# Fitting an antibody to a greasy, charged helical surface

How can an antibody cover hydrophobic side chains when charged and polar groups lie right beside them? Burying the former is favorable, but the latter need partners to replace the water they lose. That was the problem posed by a largely helical site on a DUF5405 domain-containing protein.

The target sequence: MKIDIGNYRIISDERQFIIQSIGYVTESKVTKKENIGKEKTKNLAYYTSFKNALKYLANKIVLDNDDIKIIMDKLNELERKIDNMEGKHYGRK

The starting antibody Fv: VH: EVQLVQSGAEVKKPGSSVKVSCKASGGIFILRPISWVRQAPGQGLEWMGGILPINGITNYAQKFQGRVTITADESTSTAYMELSSLRSEDTAVYYCARIYAEYSNLYIDSWGQGTLVTVSS VL: NFMLTQPHSVSESPGKTVTISCTRSSGSIGKNFIYWYQQRPGSAPTTVIYRNNERPSGVPDRFSGSIDSSSNSASLTISGLKTEDEADYYCQSSGNSITGLVFGGGTKLTVL

Predicted starting complex, target first:
């Protein structure tokens, strides 16, 4: 599965859930000009439980934003994406 | 389908405190704010405050600041509202409500059944 | 920091149409969505209109909502009035916090 919210992503395989940050290639001494703006990811955390992966992501959303209404829009988007997945088994209570 | 089940009615003396519980089932408890709304007899709905369970952020209406404490227990999927220094005008039905956000707008998508708190001298 | 003002009571005969107003004291009525709740005696409120004019599943199409920017108000309209519509009705908008709600004062609808 793959869920993107803001600058974060949850991906999974059969064994674990991985929280990633999503970034983009910026200009540097070693960056080819053609790669500037391409997506890159960084693994932040690993969980065997979807519930714990979800808590990590939701807490990052809260910590990253000062606007309460933006926080709520993102948490609602996250819940809706979870609801739209056929995998109710991912620890949704 | 989210359900909110509240604790039973209480009779309290002036000056005491009451703690009302609100157990949620269904949905994802930590992602949704819980608000508390009261209604005195013959009166309208009055927002008291609420909590976002994942991080414990609370907001209280100015009228209740200093008297109300709202908490959440993720392990039991239960929110609590405690109102202290009770007066006769605190006699009301107390509702918990689950908040839904969309396009930076908030509304209630589920109500608890209400808890009557009677403050009698 | 705004208030929503509703008439205290309205009444009308079965089969007729009633309109309940909800006026915002400051800022545009269109700044936030208006939601409407119905509350029968002894029961918790239920949603009859969300997003100004949308009906939840199970709410009859004789319930409708509208916005009027010239009067800075929202309206709940109930056509084909039935005795079962006798209830208190509240409008609601968003406050400044993730839990903050602003309610209108409520309107008692009597069906005579």
């Amino acid at each position: 599965m793959k869920i993107d919210i803001g600058n974060y992503r949850i991906i999974s395989d059969e064994r674990q859930f991985i929280i990633q940050s999503i970034g983009y290639v910026t200009e540097s001494k070693v960056t080819k000009k053609e790669n500037i703006g391409k997506e890159k990811t960084k693994n932040l955390a690993y969980y065997t439980s979807f519930k714990n992966a979800l808590k990590y992501l939701a807490n990052k959303i809260v910590l990253d934003n000062d606007d309460i209404k933006i926080i709520m829009d993102k948490l609602n988007e996250l819940e809706r994406k979870i609801d739209n997945m056929e995998g109710k088994h991912y620890g949704r209570k | 389908e989210v359900q909110l089940v509240q604790s039973g009615a209480e009779v309290k003396k002036p000056g005491s405190s009451v703690k009302v519980s609100c157990k949620a089932s269904g949905g994802i408890f930590i992602l949704r704010p819980i608000s508390w709304v009261r209604q005195a007899p013959g009166q309208g709905l009055e927002w008291m405050g609420g909590i976002l369970p994942i991080n414990g952020i609370t907001n209280y209406a100015q009228k209740f600041q200093g008297r109300v404490t709202i908490t959440a227990d993720e392990s039991t999927s239960t929110a609590y509202m405690e109102l202290s220094s009770l007066r006769s005008e605190d006699t009301a039905v107390y509702y918990c409500a689950r908040i839904y956000a969309e396009y930076s707008n908030l509304y209630i998508d589920s109500w608890g059944q209400g808890t009557l708190v009677t403050v009698s001298s | 920091n705004f208030m929503l003002t509703q008439p205290h009571s309205v009444s009308e005969s079965p089969g007729k149409t009633v309109t309940i107003s909800c006026t915002r004291s400051s800022g545009s009525i269109g700044k936030n969505f208006i939601y409407w709740y119905q509350q029968r005696p002894g029961s918790a409120p239920t949603t009859v209109i969300y997003r100004n004019n949308e009906r939840p599943s199970g709410v009859p199409d004789r319930f409708s909502g509208s916005i009027d920017s010239s009067s800075n108000s929202a309206s709940l309209t109930i056509s084909g009035l039935k005795t079962e519509d006798e209830a208190d009705y509240y409008c609601q908008s968003s406050g400044n916090s993730i839990t903050g709600l602003v309610f209108g004062g409520g309107t008692k609808l009597t069906v005579l």

Every structure and change in binding here was computed, not measured. Antibody residues are labelled VH or VL and numbered sequentially along each chain; unlabelled residues belong to the target.

## 1. VH I54M

VH Ile54, in CDR-H2, rested against the target's Lys55 and Ala58. The prediction for VH I54M was a probable impairment of binding, so the starting design remained the parent, the best design so far. Methionine could not be placed reliably, leaving no contacts to explain the result.

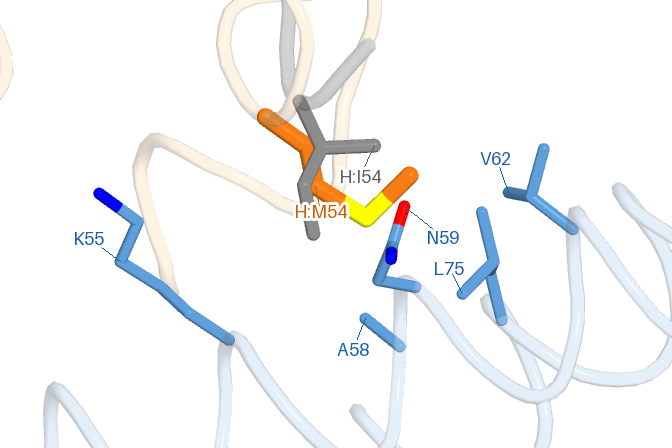
VH I54M near Lys55, Ala58 and Val62, with the old side chain gray, the new one orange and target residues blue. These views use one predicted model apiece and draw its polar contacts as dashes; the description keeps to bonds found in a majority of the models.

## 2. VH Y107E

VH Tyr107, in CDR-H3, had no stable contact with the target. VH Y107E was predicted to improve binding greatly, and this design became the parent.

The glutamate formed a salt bridge with Arg92, in the target's terminal loop. The pose shifted: VL Tyr50 met Arg92, VH Leu52 met Met72, and VH Ser104 hydrogen-bonded to Lys69, while VH Ile54 left Lys55. Pairing opposite charges probably gave the antibody an extra anchor.

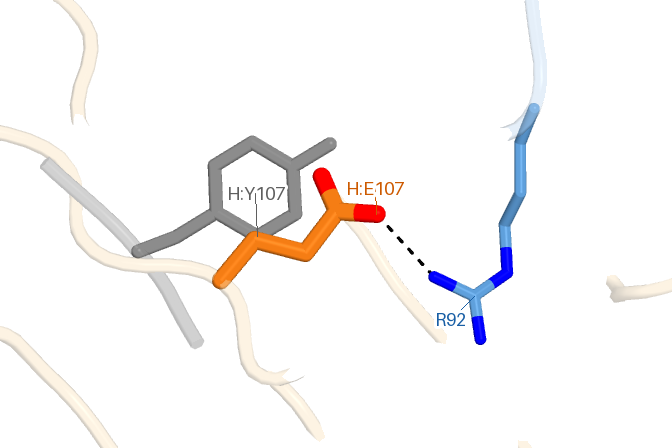
VH Y107E beside target Arg92.

## 3. VH Y100F and VL N32D

VH Tyr100, in CDR-H3, lay against Asn76, while VL Asn32, in CDR-L1, had no regular partner. Following both mutations, predicted binding was sharply reduced, and the parent stayed.

Phenylalanine still met Asn76, and aspartate only grazed Lys69. VH Ser104 switched its hydrogen bonding from Lys69 to Asp73, and VH Leu52 moved from Met72 to Leu75. A poorly paired charge may have been costly, but neither mutation was tested alone.

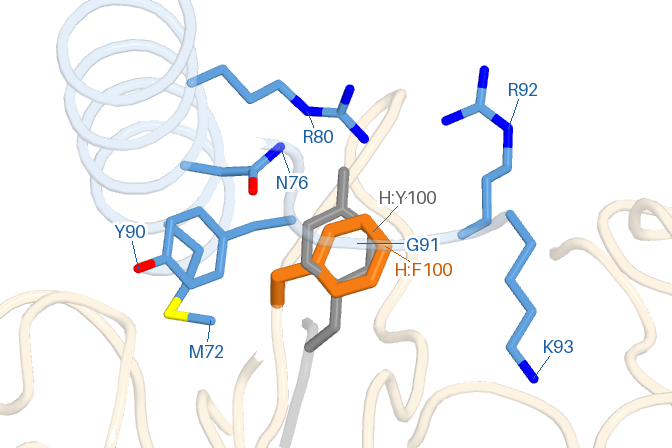
VH Y100F among target Met72, Asn76, Arg80 and Arg92.

## 4. VL Y50Q

The framework residue VL Tyr50 leaned on Arg92. Computed against the parent, VL Y50Q came out essentially flat for binding and was not kept. Glutamine made no lasting contact, and VH Ser104 lost its bond to Lys69, suggesting that both interactions were dispensable.

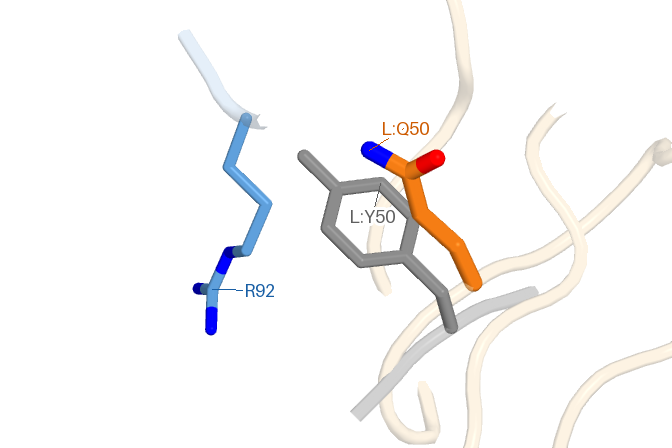
VL Y50Q beside target Arg92.

## 5. VH L31G

VH Leu31, in CDR-H1, nestled against Leu75 and Glu79. Introducing VH L31G gave a steep decline in predicted binding, and leucine stayed. No reliable pose emerged. Glycine removes the side chain and loosens the backbone, and either could have unseated this loop.

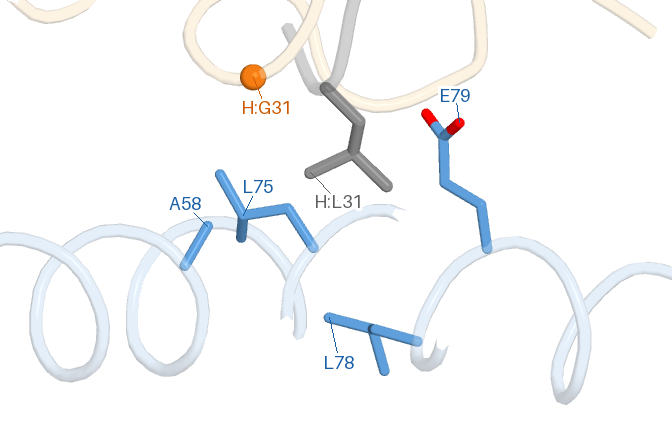
VH L31G near target Ala58, Leu75, Leu78 and Glu79.

## 6. VH A101L and E107W

In CDR-H3, VH Ala101 touched Met72 and made a backbone hydrogen bond to Asn76, while VH Glu107 paired with Arg92. The modelled effect of the pair was a probable severe impairment, and both were dropped.

Neither new residue could be positioned with confidence. Tryptophan cannot form a salt bridge, and leucine may have crowded the helix, but their effects could not be separated.

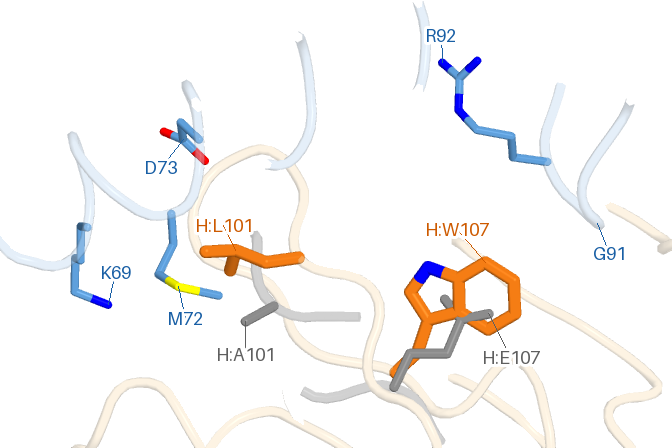
VH A101L and E107W with target Lys69, Met72, Asp73 and Arg92.

## 7. VH P33A and Y100F

VH Pro33, in CDR-H1, sat on Met72, and VH Tyr100 on Asn76. Together the mutations were predicted to improve binding, and both entered the parent.

Alanine only brushed Met72, while phenylalanine reached Arg80 as well as Asn76. VH Ser104 and VH Leu52 changed partners just as in round 3, so those moves alone could not explain the gain. Removing proline may have relaxed the loop, or the ring may have profited from the nearby cation. Evidently VH Y100F was acceptable in this company.

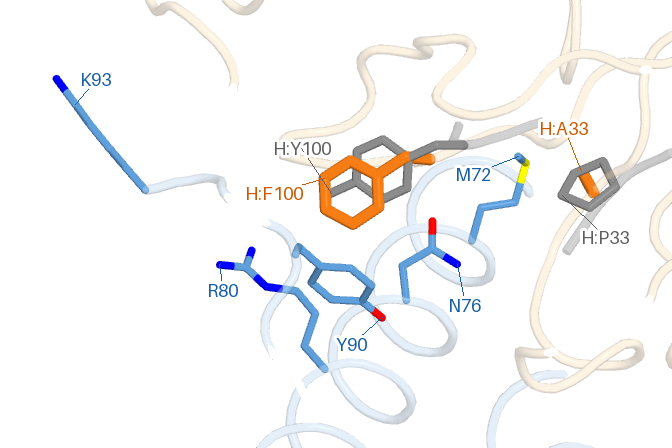
VH P33A and Y100F with target Met72, Asn76 and Arg80.

## 8. VH I99L

VH Ile99, in CDR-H3, only skimmed Met72 and Asn76. Following VH I99L, modelled binding was reduced, and isoleucine was retained. Yet both the leucine and VH Ala33 now settled against Met72, so the contacts did not explain the loss. Isoleucine's shape may have supported the loop itself.

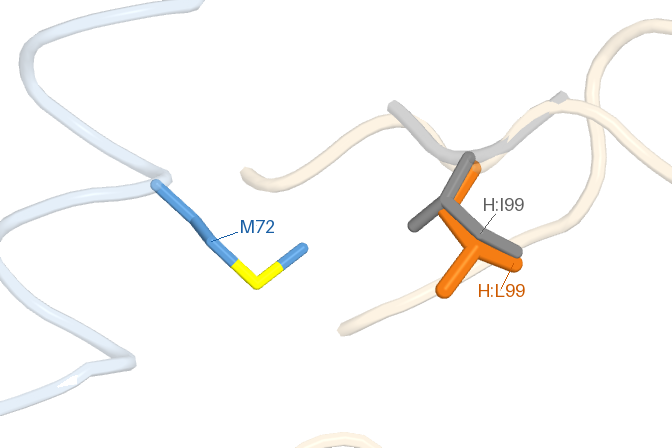
VH I99L beside target Met72.

## 9. VH R32Y, I99A, F100Y and A101I

VH Arg32, in CDR-H1, formed a salt bridge with Glu79. VH Ile99 lay at the edge of the contact, VH Phe100 met Asn76 and Arg80, and VH Ala101 met Met72 and Asn76. Computed against the parent, the outcome was strongly negative for binding, and the set was discarded.

None of the four had a dependable placement. Losing a charge pair and adding bulk at VH position 101 were both plausible causes.

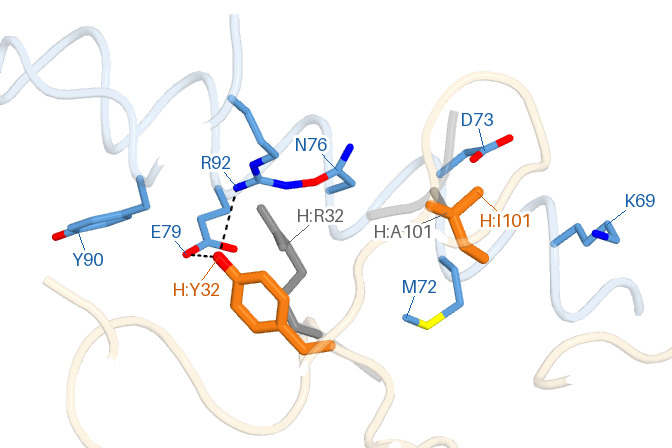
VH A101I and R32Y with target Met72, Asp73, Asn76 and Glu79.

## 10. VH I54P and E107V

VH Ile54 now covered Ala58, Asn59 and Val62, and VH Glu107 still held Arg92. Introducing the two mutations brought a large decline in expected binding, so the parent stood.

Proline kept Ala58 and Val62 but lost Asn59, and valine found no steady partner. VL Ser57 also let go of Gly91. New CDR-H1 contacts did not compensate. Release of the target's terminal loop would fit round 2, although proline may have contributed.

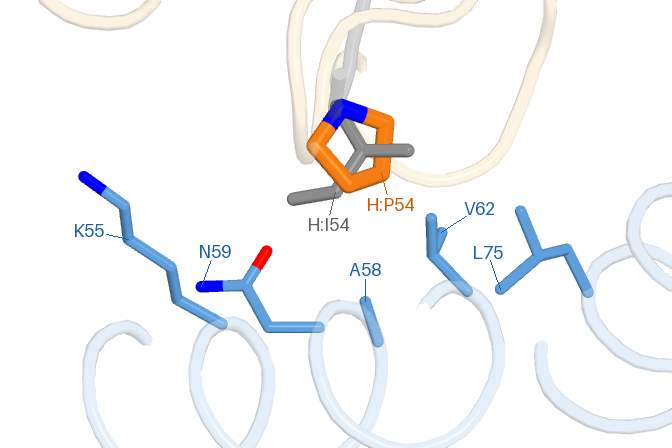
VH I54P near target Ala58, Asn59 and Val62.

## 11. VH L106F

VH Leu106, in CDR-H3, pressed on Met72. For binding to the target, VH L106F was predicted to be a probable wash, and the parent was unchanged. The ring reached Lys69 as well as Met72, so there seemed to be room for it, but little reward.

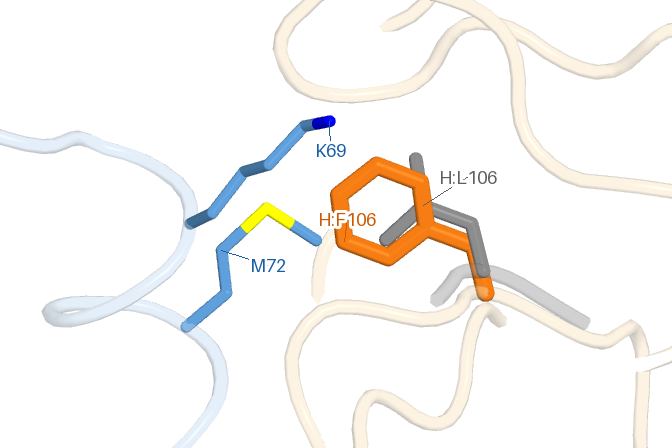
VH L106F with target Lys69 and Met72.

## 12. VH A101S, Y103R and L106F, with VL I98V

VH Ala101 contacted Met72 and Asn76, nearby VH Tyr103 grazed Asp73, and VH Leu106 touched Met72. VL Ile98, in CDR-L3, lay on Ile68. The combination was predicted to improve binding, and all four mutations were carried forward.

Serine kept alanine's contacts and added a hydrogen bond to Asp73, which VH Arg103 also bonded through its backbone. Phenylalanine again spanned Lys69 and Met72, while valine lost Ile68. Since VH L106F alone had been neutral, better hydrogen bonding around Asp73 was a likely explanation, though no single mutation could be credited.

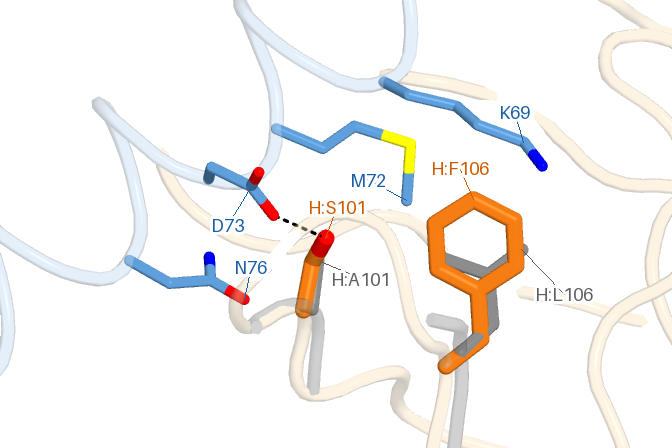
VH A101S and L106F with target Lys69, Met72, Asp73 and Asn76.

## 13. VH S101I

VH Ser101 touched Met72 and bonded to Asp73 and, by its backbone, Asn76. Following VH S101I, predicted binding was greatly reduced, and serine stayed.

Isoleucine spread across Lys69, Met72 and Asp73, but the hydroxyl's bond vanished, as did backbone bonds from VH Glu102 to Asp73 and VH Leu31 to Asn76. It probably covered a carboxylate while displacing its partners. Rounds 6 and 9 were also consistent with hydrophobic bulk being unwelcome here.

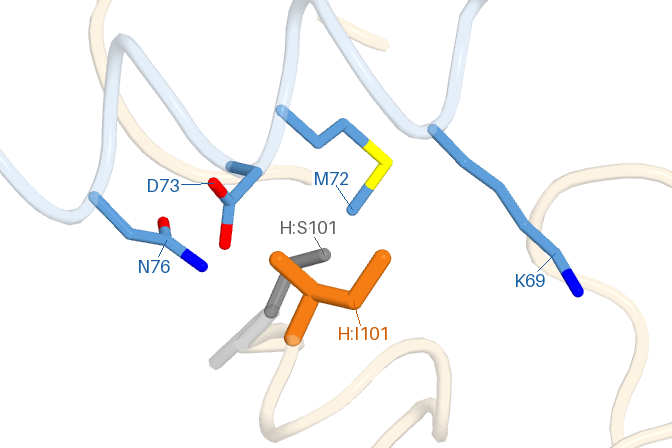
VH S101I with target Lys69, Met72, Asp73 and Asn76.

## 14. VH I99V, S104Q and F106Y, with VL Y50W

In CDR-H3, VH Ile99 skimmed Met72 and Asn76, VH Ser104 touched Lys69 and bonded to Asp73, and VH Phe106 covered Lys69 and Met72. VL Tyr50 met Arg92 and bonded to the backbone of Lys93. Computed against the parent, the outcome was negative for binding, and none was kept.

Valine remained peripheral, glutamine lost the side-chain bond to Asp73, and tyrosine lost Lys69. Tryptophan lay on Gly91 and Arg92 without bonding to Lys93. Lost hydrogen bonds may have outweighed new contacts, but the blame could not be divided.

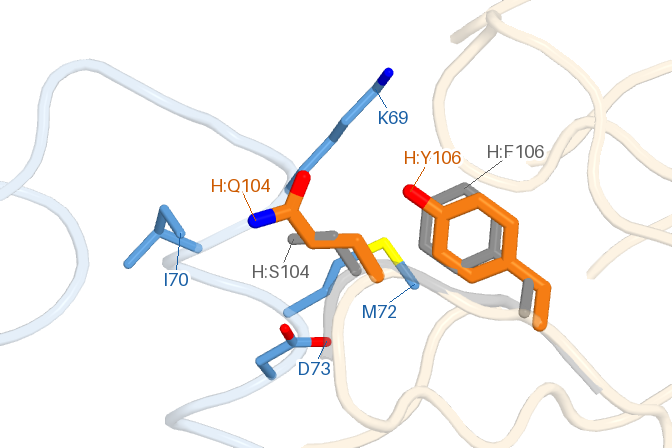
VH S104Q and F106Y with target Lys69, Met72 and Asp73.

## 15. VH R98S and F100I

VH Arg98, in CDR-H3, formed a salt bridge with Glu79, and VH Phe100 rested on Asn76. Introducing both mutations gave no appreciable shift in predicted binding, and the parent was retained.

Serine lost the bridge, while isoleucine still met Asn76. VH Ile28 gained packing and a backbone bond with Glu79, perhaps offsetting this and other losses.

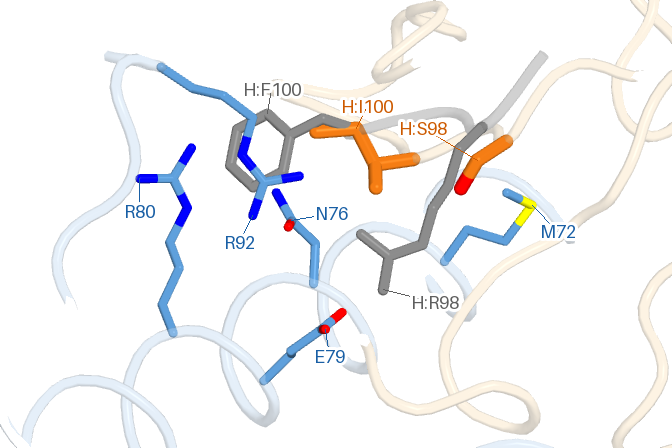
VH F100I and R98S with target Asn76, Glu79 and Arg80.

## What the predictions favored

The best design came from round 12 and was predicted to bind far better than the start. It carried VH P33A, Y100F, A101S, Y103R, L106F and Y107E, plus VL I98V.

Its sequence: VH: EVQLVQSGAEVKKPGSSVKVSCKASGGIFILRAISWVRQAPGQGLEWMGGILPINGITNYAQKFQGRVTITADESTSTAYMELSSLRSEDTAVYYCARIFSERSNFEIDSWGQGTLVTVSS VL: NFMLTQPHSVSESPGKTVTISCTRSSGSIGKNFIYWYQQRPGSAPTTVIYRNNERPSGVPDRFSGSIDSSSNSASLTISGLKTEDEADYYCQSSGNSVTGLVFGGGTKLTVL

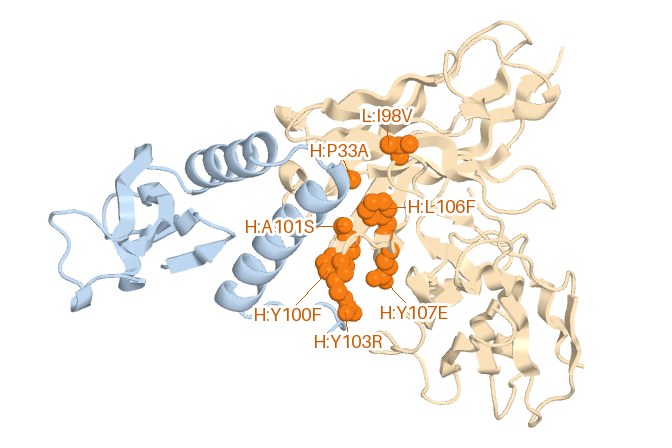
The final complex, with the target pale blue, the antibody pale orange and side chains that differ from the start as orange spheres.

On the helices, the predictions favored branched hydrophobic side chains: VH Leu31 against Leu54, Leu75 and Leu78, and VH Ile54 against Ala58 and Val62. Around Asp73 they favored small hydrogen-bond donors, most clearly at VH Ser101 and more tentatively at VH Ser104. Among the charge pairs, an acid at VH position 107 facing Arg92 had the strongest support; VH Arg32 facing Glu79 was retained but never tested alone.

VL position 50 and VH positions 100 and 106 appeared more forgiving. The predictions argued against glycine at VH 31, hydrophobic bulk at VH 101, replacing the isoleucines at VH 54 and 99, and giving up the acid at VH 107. Overall, they favored preserving the hydrophobic fit and finding partners for the target's polar groups over simply adding contact.